The site on the beta-lactamase-inhibitor-like PepSY-like domain-containing protein of Niastella yeongjuensis posed a problem of mixed chemistry. Its surface, formed mostly by strands, presented aromatic and aliphatic side chains among charged and polar ones, so a binder had to cover nonpolar patches without leaving polar groups deprived of both water and partners.

Target sequence: MEEKIADNVQKKFSKNFPGITGEVWATLRNGYEVVFKNGKVQNRVFLTRKGNIKYQISYYTEAELPADVRKRVKSEFFDYNIFCVQEINYNQAKIYLVTLEDKTTWKVLRLDDNEMEVYKEFVKG

Starting minibinder, 64 residues: DDDEDLALILFFDLVIKLIELKDNGADPELFDSYMKRARRVADSFKNEDYRERLKNLLDSIERN

Predicted starting complex, target first:
Amino acid sequence: MEEKIADNVQKKFSKNFPGITGEVWATLRNGYEVVFKNGKVQNRVFLTRKGNIKYQISYYTEAELPADVRKRVKSEFFDYNIFCVQEINYNQAKIYLVTLEDKTTWKVLRLDDNEMEVYKEFVKG
Amino acid sequence: DDDEDLALILFFDLVIKLIELKDNGADPELFDSYMKRARRVADSFKNEDYRERLKNLLDSIERN
Repeated sequence: MEEKIADNVQKKFSKNFPGITGEVWATLRNGYEVVFKNGKVQNRVFLTRKGNIKYQISYYTEAELPADVRKRVKSEFFDYNIFCVQEINYNQAKIYLVTLEDKTTWKVLRLDDNEMEVYKEFVKG
Repeated sequence: DDDEDLALILFFDLVIKLIELKDNGADPELFDSYMKRARRVADSFKNEDYRERLKNLLDSIERN
């Protein structure tokens, strides 16, 4: 049974994400979580009780990674496969977590507008 | 596939959680509990090569 969400919250959601169908809502202590697919991008959005966006996490692969971000990653990690991207939008800041793979290692990069760093790396067995 | 789309979200959320638990020296029982969940989520993917790569990532986190 679908949860009934206040009309004003649904209206704000539709305004922020026009054309989205099939979204799944959950009521949280102080707001809502809504999960939906937009093209090939999976999204998890956290809303206030008034329907304002707290933050958004988007999940996708290399094909959806913005070209300028991809160029930054490949400039240093040319020989790595971009396996998965988590894009975090919080308080007008945008952070990418990019999971890279080569034959011997996994790396998770963290990027913002100005910097790119290796957040974690793991040697394959 | 809508089930695999949700599994992707859950899997990578669990990966970040596992990294945090290991960095913070969390109780091994708690780490193992999250690892079991992550491995079950990885097993749900239909593509065999993709499943193997997800499991390899988890193995790599566990070993390091």

All structures and effects on binding were computed rather than measured. The binder met the target mainly through helices 1 and 3. Each mutant was made from, and compared with, the baseline, meaning the best design up to that point.

## Mutant 1: R53L

The R53L swap replaced a helix 3 arginine that lay against target Phe83 and formed a salt bridge with target Glu101. For this mutant, the predicted strength of binding shrank. No reliable bound arrangement emerged. Leucine is shorter and uncharged, so loss of the salt bridge was a plausible cause.

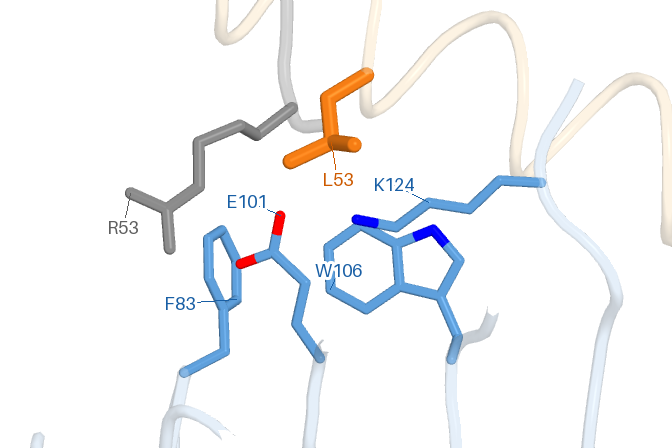
R53L, with the old side chain in gray, the new one in orange, and target Phe83, Glu101, Trp106 and Lys124 in blue. These views use one predicted model apiece and draw its polar contacts as dashes; a bond that most other predictions lack is treated as absent in the text.

## Mutant 2: F12Q

In helix 1, F12Q removed a ring that rested on target Phe83 and Cys84. The swap was expected to weaken the complex. The mutant could not be placed with confidence, but a polar amide was probably a poor substitute on this nonpolar patch.

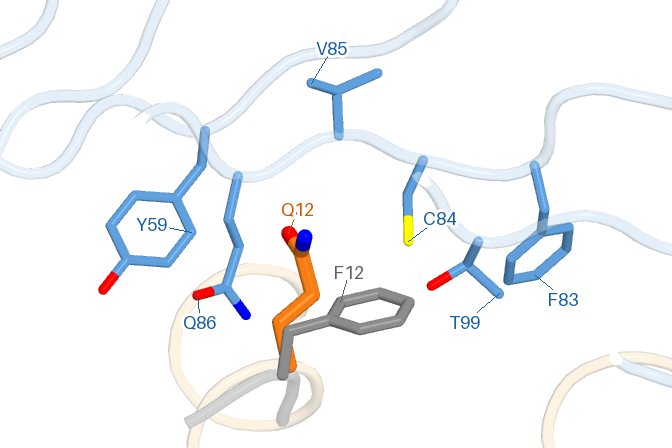
F12Q beside target Tyr59, Phe83, Cys84 and Gln86.

## Mutant 3: R53Y and L57A

R53Y replaced the arginine that engaged target Phe83 and Glu101, while L57A shortened a leucine that touched target Trp106. Together, the swaps undermined the modelled interaction. The new contacts were uncertain. Lost charge pairing and reduced cover of the tryptophan could each have contributed.

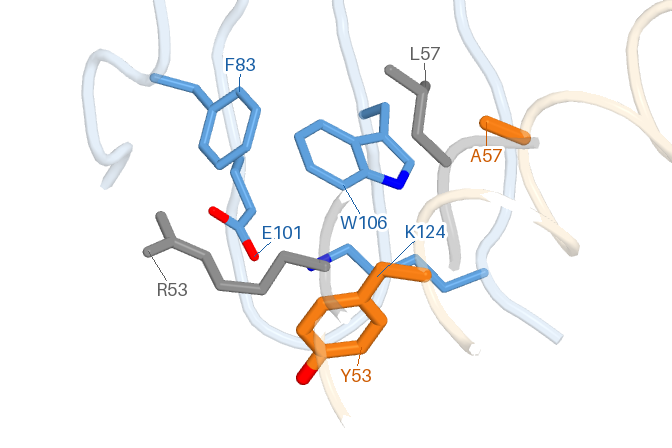
R53Y and L57A with target Phe83, Glu101, Trp106 and Lys124.

## Mutant 4: L54V

L54V trimmed a helix 3 leucine that contacted target Phe83. The computed interaction gained strength over the baseline, and the swap was carried forward. Binder Val54 touched the same ring, so the contacts did not explain the gain, although the smaller side chain may have fitted more easily.

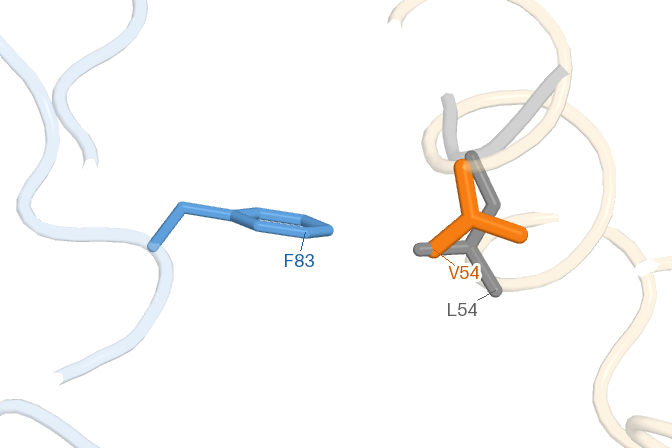
L54V next to target Phe83.

## Mutant 5: D13Q

D13Q neutralized a helix 1 aspartate that formed a salt bridge with target Arg44 and both touched and hydrogen-bonded to target Tyr59. With this swap, the binder's predicted affinity fell sharply. No dependable structure of the complex was obtained. Glutamine can form hydrogen bonds but is longer and neutral, which suggested that the charge or reach of aspartate mattered.

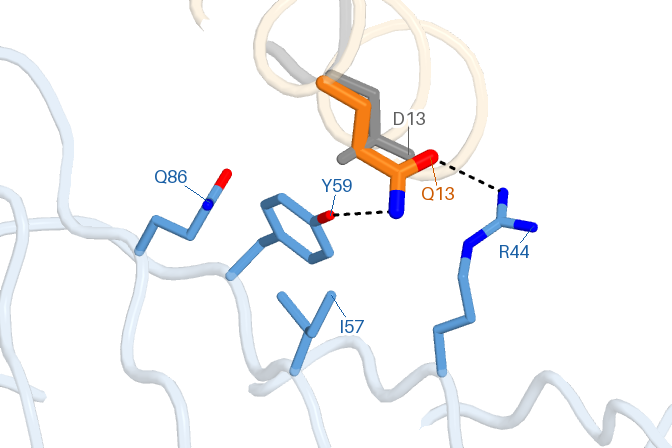
D13Q among target Arg44, Ile57, Tyr59 and Gln86.

## Mutant 6: R53Y

R53Y, now made alone, again removed the arginine that met target Phe83 and Glu101. For this mutant, the computed strength of binding shrank greatly, and its placement was uncertain. Neither leucine nor tyrosine had substituted for arginine, implying that nonpolar contact could not make up for the charge pair.

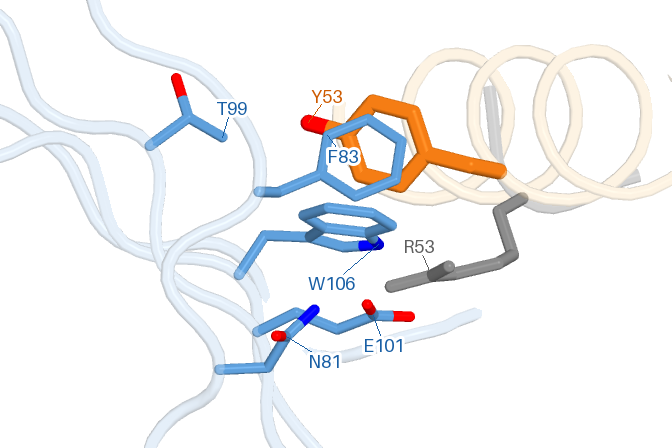
R53Y, laid onto the earlier design's pose, with target Asn81, Phe83, Glu101 and Trp106.

## Mutant 7: N56D

N56D put a negative charge in helix 3, where asparagine had hydrogen-bonded to target Trp106 and leaned on target Lys124. The swap was expected to strengthen the complex and joined the baseline. Binder Asp56 kept those contacts and added a salt bridge to the lysine, which apparently outweighed its closeness to the like charge of target Glu101.

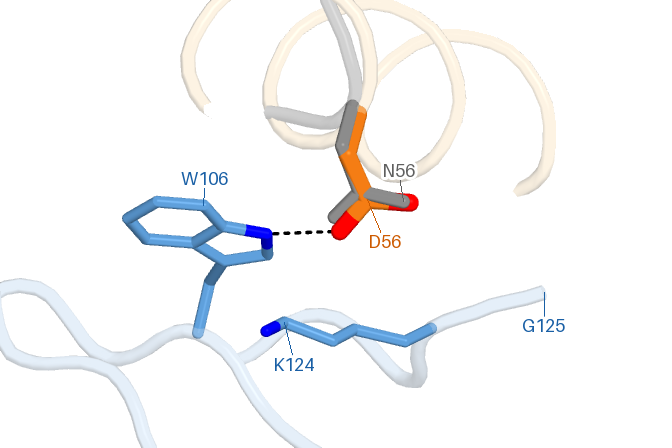
N56D with target Trp106, Lys124 and Gly125.

## Mutant 8: D56S

D56S exchanged the new aspartate, the partner of target Trp106 and Lys124, for a small neutral residue. As a result, the predicted interaction was undermined. Serine still hydrogen-bonded to the tryptophan but no longer reached the lysine, while binder Ser60 gained contact with target Phe122. The hydrogen bond alone thus seemed unable to match the fuller engagement of aspartate.

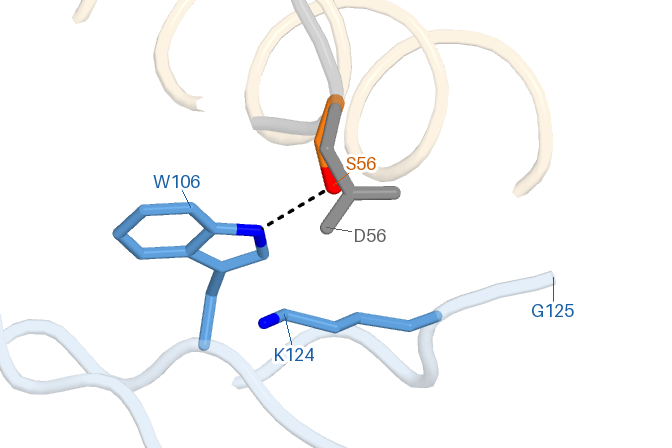
D56S near target Trp106, Lys124 and Gly125.

## Mutant 9: D56F

D56F placed an aromatic ring where aspartate had bonded with target Trp106 and Lys124. The modelled interaction lost much of its strength against the baseline, and no trustworthy pose remained. A phenyl ring can supply neither the hydrogen bond nor the salt bridge, and its bulk may also have crowded the site.

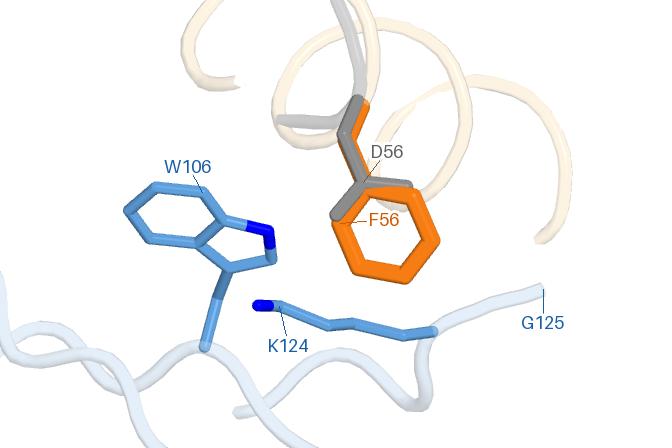
D56F, laid onto the earlier design's pose, with target Trp106, Lys124 and Gly125.

## Mutant 10: I16R

I16R introduced a long, positive side chain in helix 1, where isoleucine had touched target Leu97. With this swap, predicted affinity rose markedly, and the mutant became the baseline. Binder Arg16 retained the leucine contact and also lay against target Gln86, forming a hydrogen bond with it. Arginine's hydrocarbon stem and polar tip probably suited this mixed surface, enough to offset the nearby positive charge of target Arg44 and the loss of packing between binder Asp13 and target Tyr59.

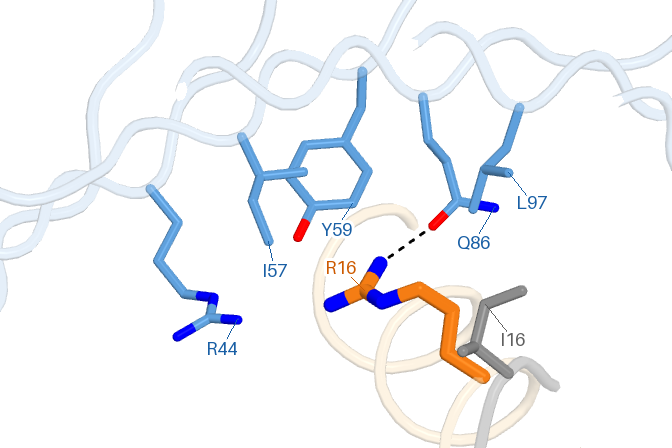
I16R among target Arg44, Ile57, Tyr59, Gln86 and Leu97.

## Mutant 11: L8R and N64W

L8R replaced a helix 1 leucine that only grazed target Gln42 and Tyr59. N64W replaced the terminal asparagine, which touched target Phe122 and hydrogen-bonded to the backbone of target Val123. For this mutant, the predicted strength of binding shrank greatly.

Binder Arg8 found no stable partner, while Trp64 rested on target Lys120 and Phe122 without the backbone bond. Binder Ser60 and Arg63 bonded to that backbone instead, and binder Asp56 was no longer near target Glu101. These changes evidently did not compensate, and the loss could not be assigned to either swap.

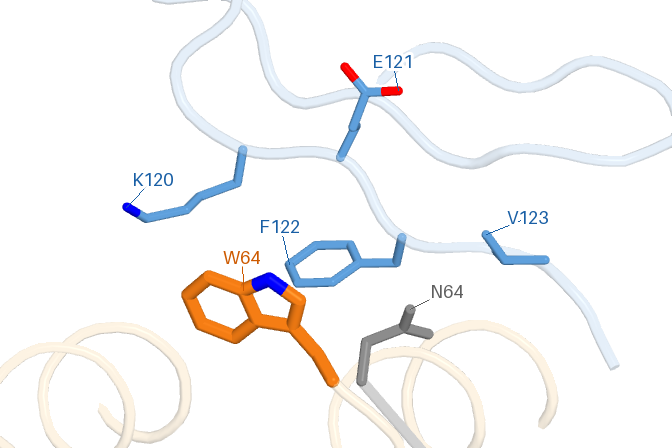
The N64W swap with target Lys120, Glu121, Phe122 and Val123.

## Mutant 12: S60A

S60A removed the hydroxyl from a helix 3 serine in marginal contact with target Trp106, Phe122, Val123 and Lys124. The swap was expected to leave the complex about as strong, and it was not retained. Alanine brushed the same residues except the lysine, and binder Arg63 lost contact with target Gly125. The hydroxyl appeared to contribute little.

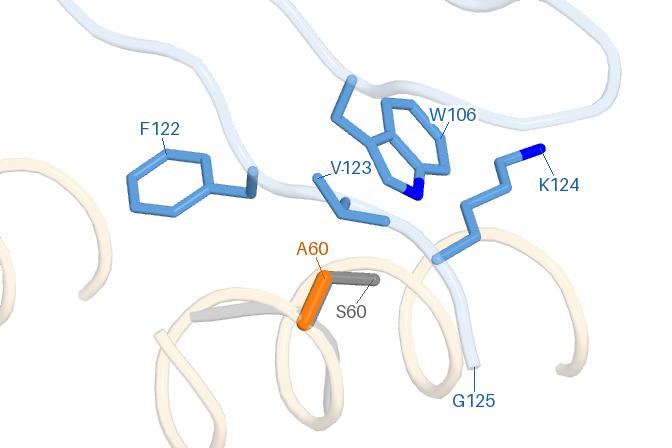
S60A facing target Trp106, Phe122, Val123 and Lys124.

## Mutant 13: Y50F

Y50F took the hydroxyl off a helix 3 tyrosine that sat against target Phe83. Owing to this swap, the computed interaction was undermined. The ring contact persisted, while in helix 1 binder Ile9 gained contact with target Val35 and binder Asp5 lost a hydrogen bond to target Gln42. The local contacts offered no explanation, though the remote changes hinted at a shift in the binder's seating.

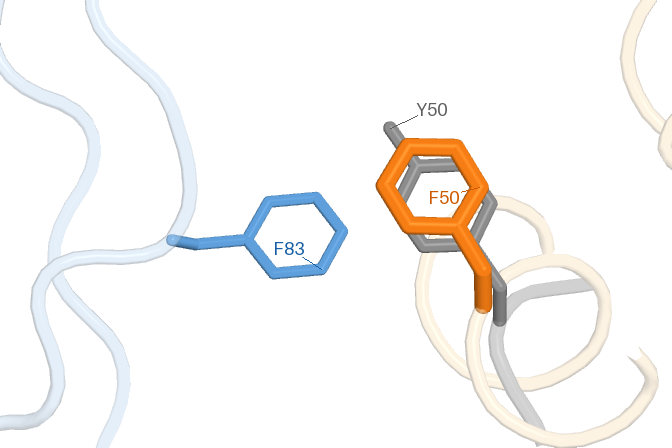
Y50F beside target Phe83.

## Mutant 14: I9V

I9V shortened a helix 1 isoleucine that lay on target Gln42 and Tyr59. The predicted interaction roughly kept the strength of the baseline, which stayed unchanged. Binder Val9 touched target Arg44 and Tyr59, suggesting that either branched residue could fill this position.

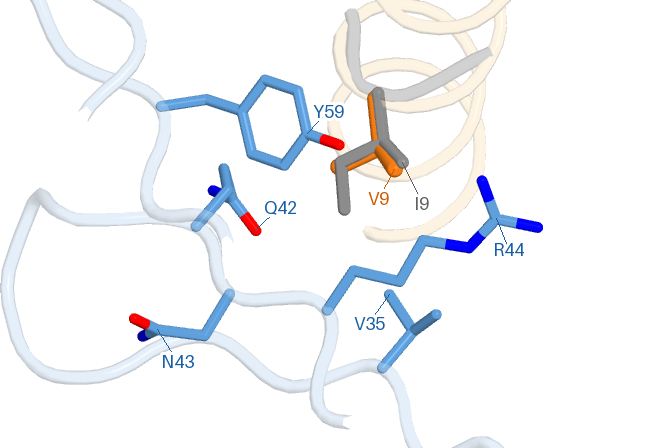
I9V with target Val35, Gln42, Arg44 and Tyr59.

## Mutant 15: F12M

F12M replaced the ring that, in the current baseline, contacted target Tyr59, Phe83, Cys84 and Gln86. With methionine there, predicted affinity fell steeply. The new side chain lost target Phe83 but kept the other partners. Taken with F12Q, this suggested that the position needed a broad, rigid ring and that nonpolar character alone was insufficient.

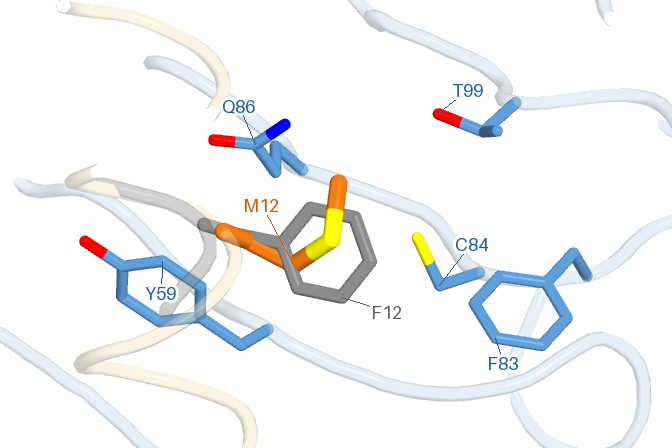
F12M among target Tyr59, Phe83, Cys84 and Gln86.

## Mutant 16: L8F and I9V

L8F enlarged the leucine that skimmed target Gln42 and Tyr59, and I9V shortened its neighbor, which lay more closely against both. The pair was expected to strengthen the complex, and both swaps were carried forward.

Binder Phe8 reached target Tyr59, Tyr60 and Cys84, binder Val9 kept the isoleucine's partners, and binder Asp13 regained its packing against target Tyr59. Because I9V alone had been neutral on the same baseline, the new ring probably supplied the gain, although cooperation between the swaps was not excluded.

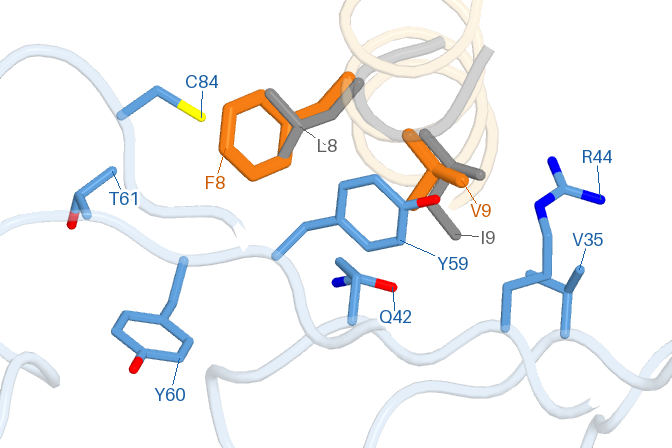
L8F and I9V with target Gln42, Tyr59, Tyr60 and Cys84.

## Mutant 17: F8Y and V54K

F8Y added a hydroxyl to the ring lying on target Tyr59, Tyr60 and Cys84, and V54K put a charge in place of the valine touching target Phe83. The combination was expected to weaken the complex severely. Binder Tyr8 retained only target Tyr59, binder Lys54 still met target Phe83, and binder Val9 gained contact with target Arg44. Either polar group may have been costly to bury, but their effects were not separated.

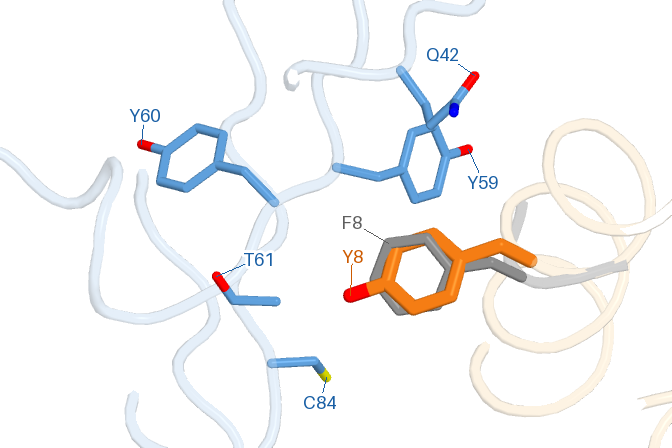
The F8Y swap near target Gln42, Tyr59, Tyr60 and Cys84.

## Final design and target preferences

The best design was mutant 16, which carried L8F, I9V, I16R, L54V and N56D. It was predicted to bind far better than the starting design, and its interface was modelled with confidence.

Final sequence: DDDEDLAFVLFFDLVRKLIELKDNGADPELFDSYMKRARRVADSFKNEDYRERVKDLLDSIERN

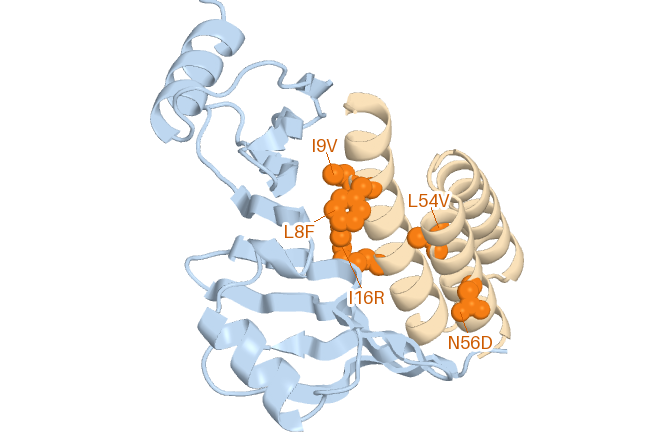
The whole final complex, with the target in pale blue, the binder in pale orange and the side chains that differ from the start as orange spheres.

In binder helix 1, the predictions favored phenylalanine at positions 8 and 12, covering the patch around target Tyr59, Phe83 and Cys84. They also favored aspartate at 13 opposite target Arg44, and arginine at 16 spanning target Leu97 and Gln86. Position 9 accepted isoleucine or valine.

In helix 3, they favored tyrosine at 50 and a compact valine at 54 against target Phe83, arginine at 53 paired with target Glu101, and aspartate at 56 engaging target Trp106 and Lys124. Position 60 tolerated serine or alanine. Binder Asp5 and Asp23 also paired with target lysines, and binder Ile19, Leu57, Ile61 and Asn64 lay on target aromatic rings, but none of these was varied alone.

The predictions argued against removing the charges at binder positions 13, 53 and 56, replacing the ring at 12 with a flexible chain, or dropping the hydroxyl at 50. Less firmly, since the evidence came from paired swaps, they disfavored polar or charged groups at 8 and 54. Overall, they favored close-fitting nonpolar side chains over the target's aromatic patches, bordered by charges and hydrogen-bonding groups that each reached a specific partner.